Scientist: This site mixes exposed hydrophobic side chains with charged ones, across helices, loops and strands. How does a nanobody cover the oily parts without leaving polar groups unpaired? The target is a polymerase beta nucleotidyltransferase domain-containing protein from Sporomusa.

Target sequence: MMDIHPRHEHIVKTILRRHVPDAAVYAFGSRVALTAKPHSDLDLVIVGKEEIPIHCMHLLEEAFADSDLPFRVDVLDWHVIPDDFRKHIIKCREAICTGDGSR

Starting nanobody: QVQLQESGGGSVQAGGSLRLSCVASGSTSDIFITDWYRQAPGKQRELVAGITDPGYTAYGDFVKGRFTISRDNAKNTVYLQMDSLKPEDTAVYYCAADVFGGLFGGPAYWGHGTQVTVSS

Predicted complex (target, then binder):
Amino acid sequence: MMDIHPRHEHIVKTILRRHVPDAAVYAFGSRVALTAKPHSDLDLVIVGKEEIPIHCMHLLEEAFADSDLPFRVDVLDWHVIPDDFRKHIIKCREAICTGDGSR
Amino acid sequence: QVQLQESGGGSVQAGGSLRLSCVASGSTSDIFITDWYRQAPGKQRELVAGITDPGYTAYGDFVKGRFTISRDNAKNTVYLQMDSLKPEDTAVYYCAADVFGGLFGGPAYWGHGTQVTVSS
């Protein structure tokens, strides 16, 4: 579970559904590790079946920058990050699922 | 829509082995990660193992090399081989799936669970 206000989570999900509706999206970093401060960045990885076109990633980044969120949203493409980082993201996701008994 | 069906649970003495199966049906090409979770009475549900579409695997720390997750794509089946079972492994084991188009909050689909009981 992400450490994020429900109103902000709604904004994030709305933007993601508009721009990358067919991708899986995972959070990582401080908001997943429960070390976030109110203005900490939100770090996301976007998992499409294939690499996301760079134009689409730029539009997504612009949508987050233009939003009412009080923090930056940094987005990465799963297909362009190193294997070691992919393993880190899967492990981080697993830690949060294990720490949230509801899911 | 994805449907998940677990099988292979049962009772076994400590030190024994079991192999769990999770058969997926429906929109199986949408699955990105298939997981095994477990939940013992009075405890939080915890990740046992997961396998991604390209084959990356991850295990909960308590596994300590005793369990192996694997996949047979021809059968749309994910397996959990459990060896050196301990009484503390007694739990309901759930198959779960994350899919493309899913957003945060864990697996979108869950099986009904299969009971594993390990007696001393």

Colleague: All structures and outcomes here are computed, not measured by experiment. Numbering runs sequentially along each chain, without an antibody scheme. Each step changes the parent, meaning the best nanobody so far.

Scientist: P54, in the nanobody's CDR2, has no steady target contact. Does P54D preserve, improve or reduce binding?

Colleague: It improves predicted binding and becomes the parent. D54 hydrogen-bonds to target W78, plausibly because its carboxylate offers the indole NH an acceptor that proline lacks.

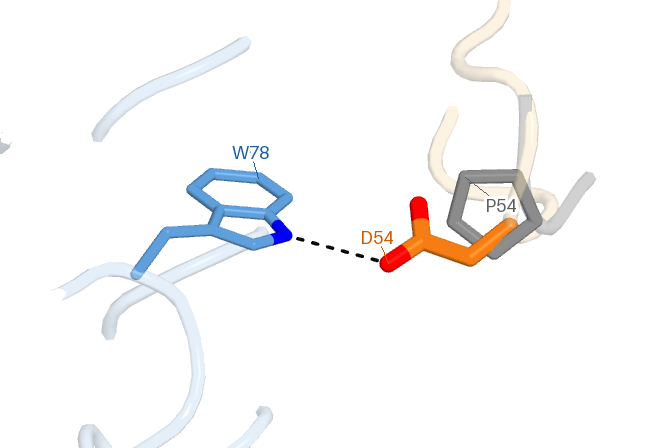
P54D beside target W78, with the old side chain gray, the new one orange and target residues blue. Dashes in these pictures mark polar contacts in a single prediction; the description keeps to bonds found in a majority of the models.

Scientist: Is D54S, replacing that partner of target W78, harmful or helpful?

Colleague: Harmful, in the prediction. S54 makes no steady contact, and binder I33 leaves target Y26. Serine may be too short or too weak an acceptor.

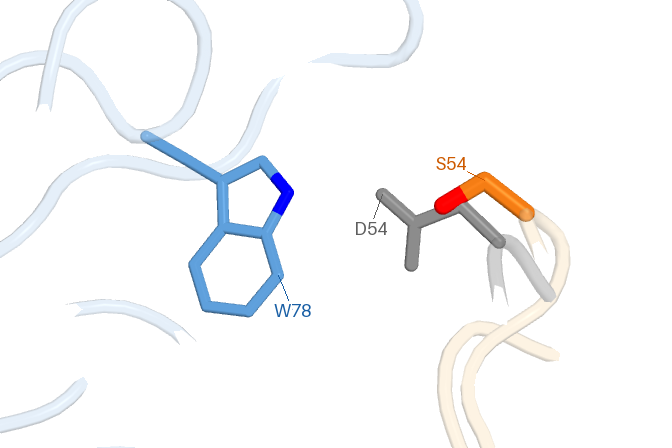
D54S with target W78.

Scientist: G105, in CDR3, forms a backbone hydrogen bond with target I96. Would G105N disrupt binding?

Colleague: No, predicted binding looks undisturbed. N105 hydrogen-bonds to target K13 instead, perhaps an even trade. The parent keeps glycine.

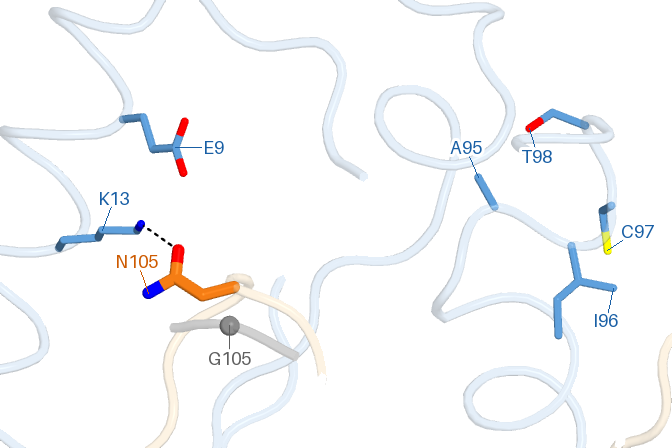
G105N near target E9, K13 and I96.

Scientist: T52, in CDR2, rests against target W78 and I90. Can T52V be regarded as beneficial?

Colleague: No, it is predicted to be detrimental. Valine keeps those contacts, but binder D54 loses its bond to W78, I33 leaves target Y26, and binder Y56 bonds to target D83's backbone instead of its side chain. The hydroxyl may help organize CDR2.

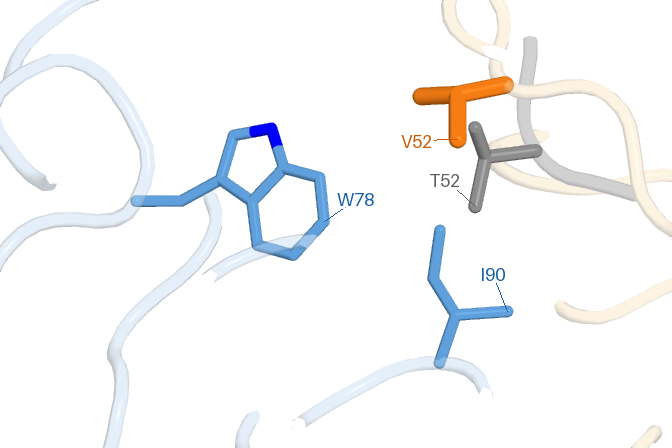
T52V with target W78 and I90.

Scientist: F100, in CDR3, lies against target V47, G48 and K49. What does F100E do to binding?

Colleague: It greatly reduces predicted binding, and no reliable bound arrangement emerges. Despite the nearby lysine, this patch probably needs a broad nonpolar surface more than a complementary charge.

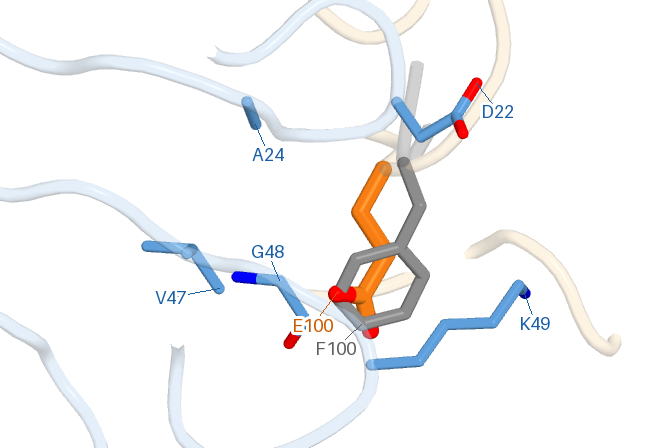
F100E near target V47, G48 and K49.

Scientist: Now I33S, F100I and F104M together. I33, in CDR1, touches target Y26 and R93; F100 covers the V47 patch; F104, in CDR3, contacts target V12, K13, L16, I96 and C97. Harmful or helpful?

Colleague: Very harmful, as modelled, with no trustworthy placement on the target. Lost hydrophobic bulk is a plausible cause, but no individual change can be blamed.

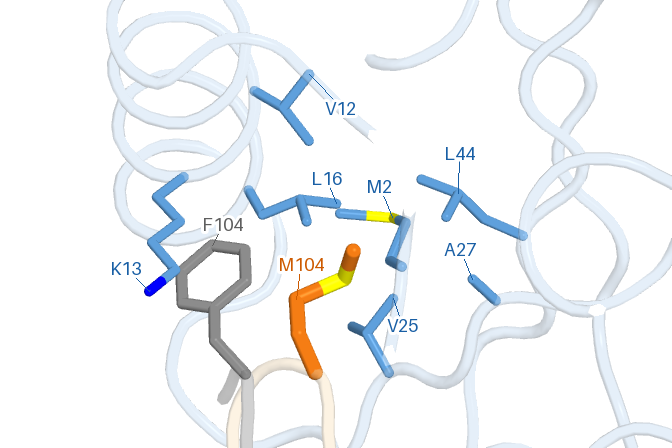
F104M near target V12, K13, L16 and V25.

Scientist: Would F104T alone, replacing that ring against the target's helix and loop, disrupt binding?

Colleague: Yes, predicted binding suffers. Threonine only grazes target A95, I96 and C97, and the nanobody shifts. New contacts form, but binder G101 loses target D22 and binder L103 loses target L16. The ring probably holds CDR3 in place.

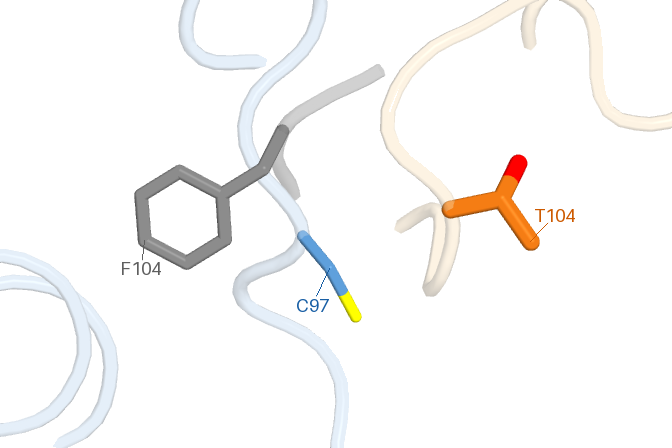
F104T near target C97, with the old binder overlaid on the new pose.

Scientist: G102, also in CDR3, just brushes target A23 and A24. Is G102L beneficial?

Colleague: No, it is predicted to be inconsequential, so glycine stays. L102 makes a backbone hydrogen bond with target V25, but its side chain apparently finds nothing to cover.

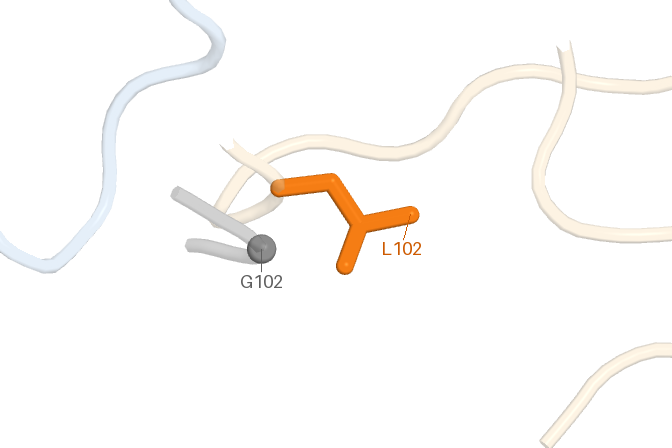
G102L, with no target residue close enough to draw.

Scientist: Consider I33Q, Y56Q and G101Y. I33 touches target Y26 and R93. Y56, in CDR2, lies against target W78, D83, R86 and K87, hydrogen-bonding to D83 and R86. G101, in CDR3, pairs its backbone with target D22. Is binding preserved, improved or reduced?

Colleague: Sharply reduced in the prediction, without a credible complex. Lost packing or crowding at 101 could be responsible; this step cannot separate them.

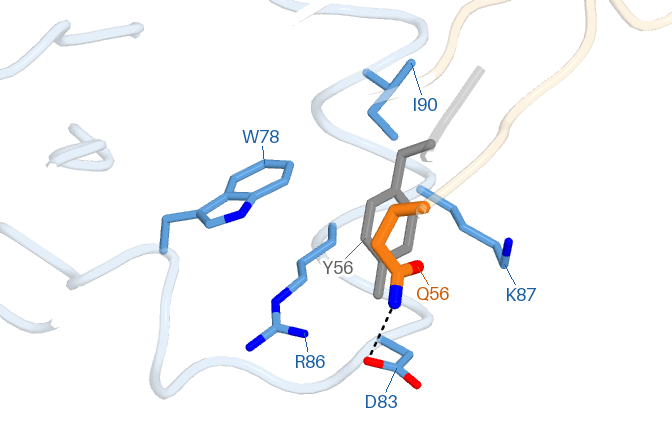
Y56Q near target W78, D83, R86 and K87.

Scientist: Is F104N, at the ring touching target V12, K13, L16, I96 and C97, harmful or helpful?

Colleague: The computed effect is harmful. Asparagine holds no steady contact, although binder I33 gains target I90. As with threonine, a small polar group seems unable to replace the ring's packing.

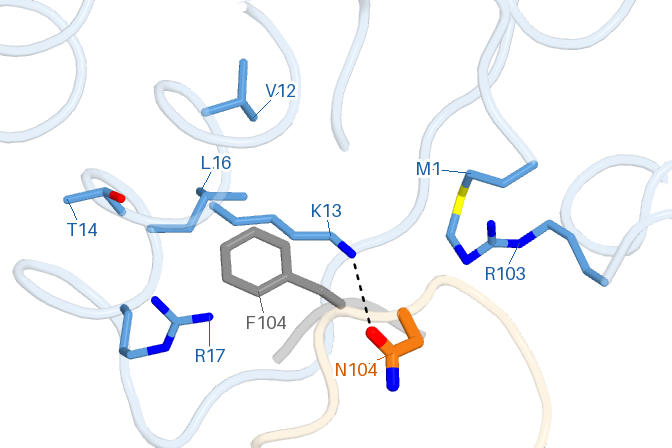
F104N near target V12, K13 and L16.

Scientist: Would Y56F, F100M and F104L disrupt binding? The old rings contact the target around D83, V47 and L16, respectively.

Colleague: Yes, binding is predicted to weaken. F56 still packs but lacks the hydrogen bonds, M100 keeps its patch, and L104 retains only target C97. Binder D30 also loses its salt bridge to target K49. Hydrophobicity alone seems insufficient, though the changes are not separated.

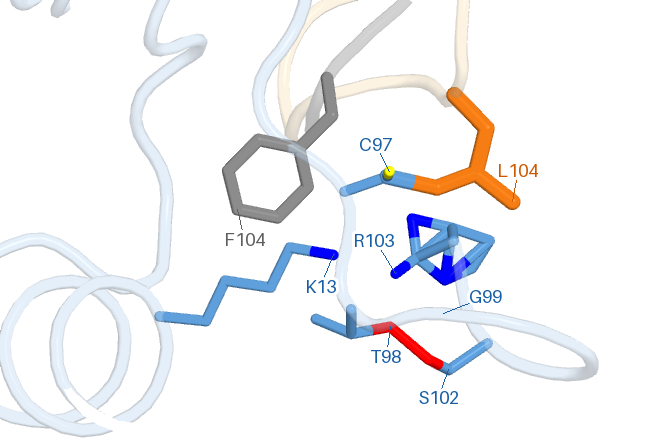
F104L near target K13 and C97, with the old binder overlaid on the new pose.

Scientist: Can F100T, at the ring covering target V47, G48 and K49, be called beneficial?

Colleague: No, the prediction is strongly detrimental. Threonine scarcely reaches V47, binder D30 loses target K49, and Y56 leaves target K87. It is probably too small to span the patch.

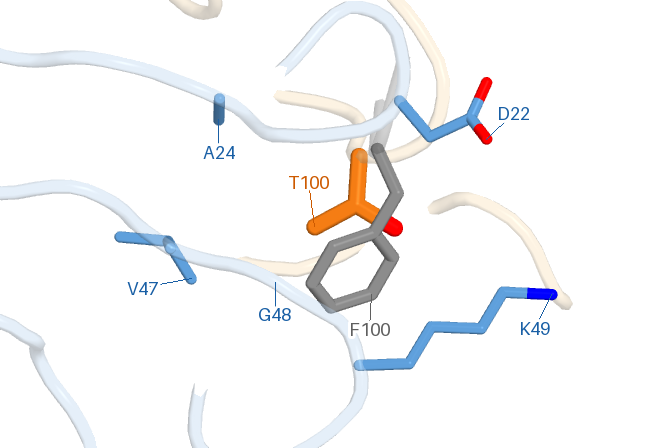
F100T near target V47, G48 and K49.

Scientist: How does binding respond to G105V, where the glycine backbone bonds to target I96?

Colleague: Predicted binding is reduced. Valine loses that bond and only skims target Y26, while binder I33 leaves Y26. Since asparagine is tolerated, branching near the backbone may be the difficulty.

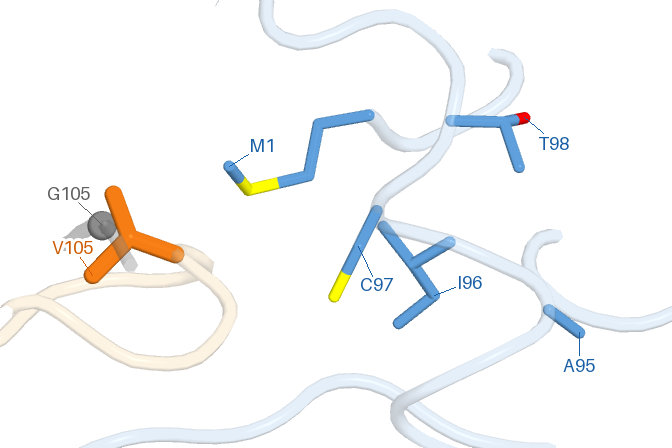
G105V near target A95, I96 and C97.

Scientist: Take T28I, T52S and F100Y. T28, in CDR1, has no steady contact, T52 touches target W78 and I90, and F100 covers the V47 patch. Harmful or helpful?

Colleague: Helpful, as predicted, and all are carried into the new parent. I28 has no steady contact either, S52 only grazes its neighbors, and Y100 keeps the patch. Binder S29's backbone bonds to target K49 as D30's salt bridge disappears. Binder L47 now packs against target K91, and D54 against W78. Keeping a ring at 100 and a hydroxyl at 52 may permit a better fit, but no single change earns the credit.

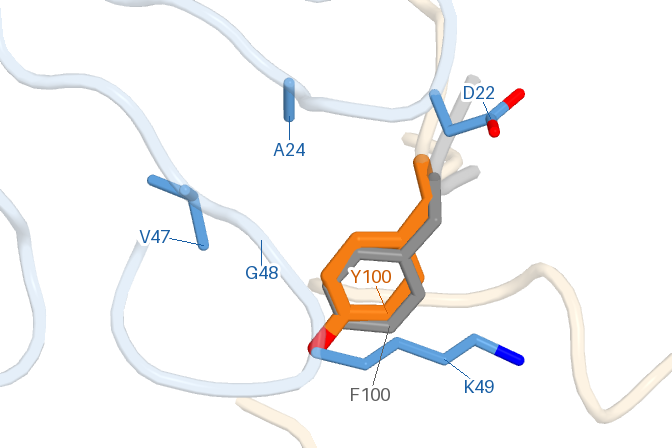
F100Y near target V47, G48 and K49.

Scientist: Would Y56E, D98S and G105M disrupt binding? Y56 bonds to target D83 and R86. D98, in CDR3, hydrogen-bonds to target Y26 and forms a salt bridge with R93. G105's backbone now pairs with target V25.

Colleague: Yes, severely, in the prediction. E56 pairs with target K87 but brings like charge close to D83. S98 has only a hydrogen bond to R93, M105 has no steady contact, and F104 leaves target A95 and I96. Repulsion and lost bonds may both contribute.

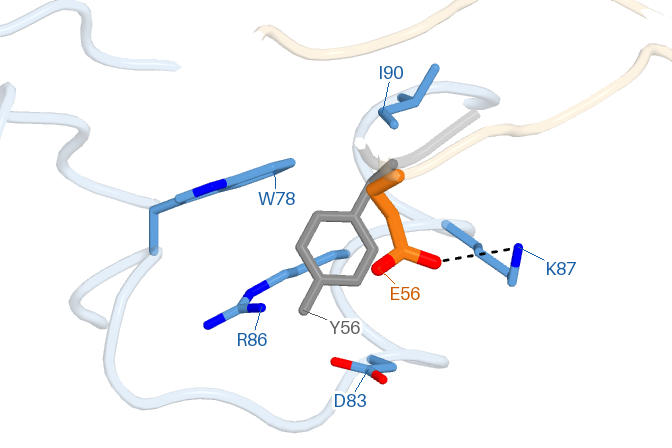
Y56E near target D83, R86 and K87.

Scientist: What about D35Y, D54W and F104W? D35, in CDR1, forms a salt bridge with target R93, and D54 bonds to target W78. F104 touches target K13, L16, A95 and I96, with backbone bonds to V25 and A95. Beneficial?

Colleague: No, the set is predicted to be highly detrimental, with no dependable docking. Removing acidic partners while adding bulky rings could both unpair and crowd the interface, but the individual effects are unknown.

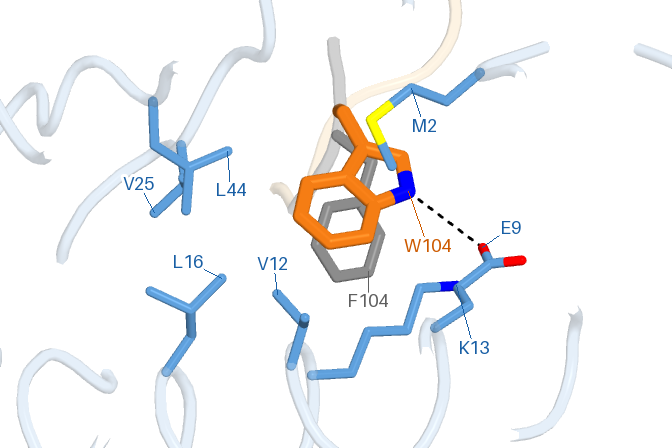
F104W near target V12, K13, L16 and V25.

Scientist: L103, in CDR3, nestles against target K13, L16, R17 and V25. Does L103F preserve, improve or reduce binding?

Colleague: Predicted binding is preserved, and the parent keeps leucine. Phenylalanine touches the same residues, though binder F104 loses target A95. This patch seems to accept either large hydrophobic group.

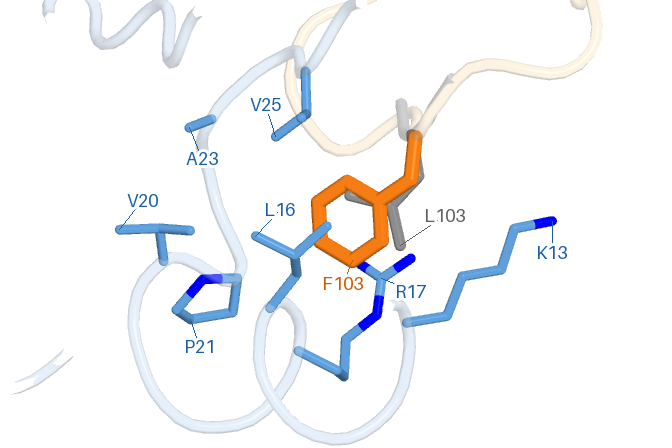
L103F with target K13, L16, R17 and V25.

Scientist: Is Y56K harmful or helpful, given that the tyrosine bonds to target D83 and R86 and packs against them and K87?

Colleague: Very harmful, as computed. Lysine forms a salt bridge with D83 but sits near the positive R86 and loses K87. A neutral ring with a hydroxyl probably suits this mixed-charge helix because it can pack and bond without repulsion.

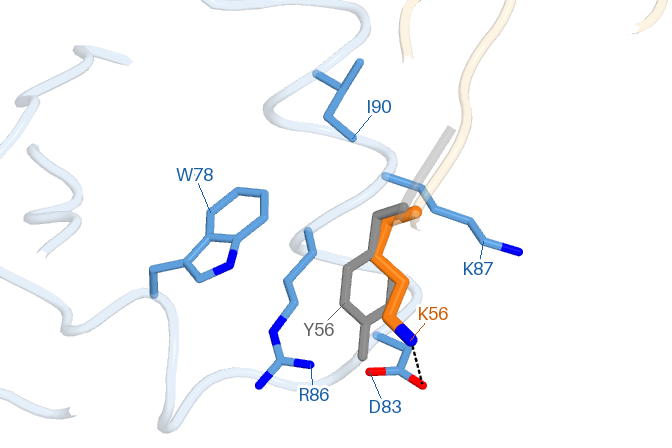
Y56K near target D83, R86 and K87.

Scientist: G50, in CDR2, makes only glancing contact with target I90. Would G50L disrupt binding?

Colleague: Yes, modelled binding weakens. Leucine packs against I90, and binder Y56 and F104 gain contacts, but L47 leaves target K91, D54 stops packing against W78, and Y56 loses its bond to D83. The added bulk may displace its neighbors.

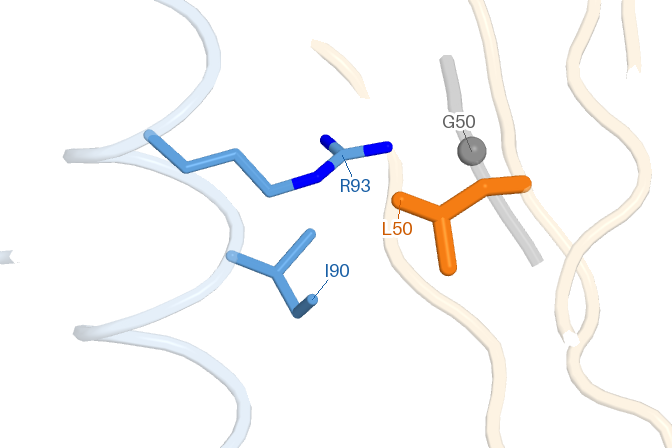
G50L near target I90 and R93.

Scientist: Which design is best overall?

Colleague: The one carrying T28I, T52S, P54D and F100Y. It is predicted to bind far better than the start, with moderate confidence in the interface.

Final nanobody: QVQLQESGGGSVQAGGSLRLSCVASGSISDIFITDWYRQAPGKQRELVAGISDDGYTAYGDFVKGRFTISRDNAKNTVYLQMDSLKPEDTAVYYCAADVYGGLFGGPAYWGHGTQVTVSS

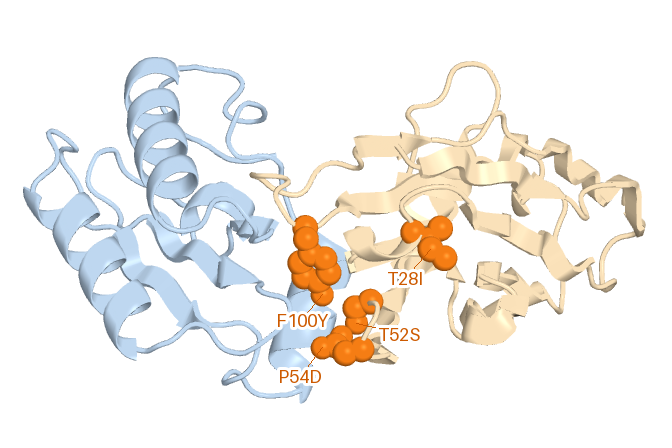
The final complex, with the target pale blue, the binder pale orange and side chains that differ from the start as orange spheres.

Scientist: So what does this target want from a binder?

Colleague: In CDR3, the predictions favor an aromatic ring at 100 over target V47 to K49, leucine or phenylalanine at 103, and phenylalanine at 104 against the helix bearing target L16. Binder glycines 101, 102 and 105 supply backbone hydrogen bonds along target D22 to V25.

In CDR2, they favor aspartate at 54 for target W78, tyrosine at 56 for target D83 and R86, a small hydroxyl-bearing residue at 52, and glycine at 50. Binder D35 and D98 pair with target R93, though neither is tested alone.

They disfavor small polar or acidic replacements for the CDR3 rings, charge at 56, valine at 52 or 105, and bulk at 50. A new salt bridge or packing contact is not favored when it costs the surrounding fit.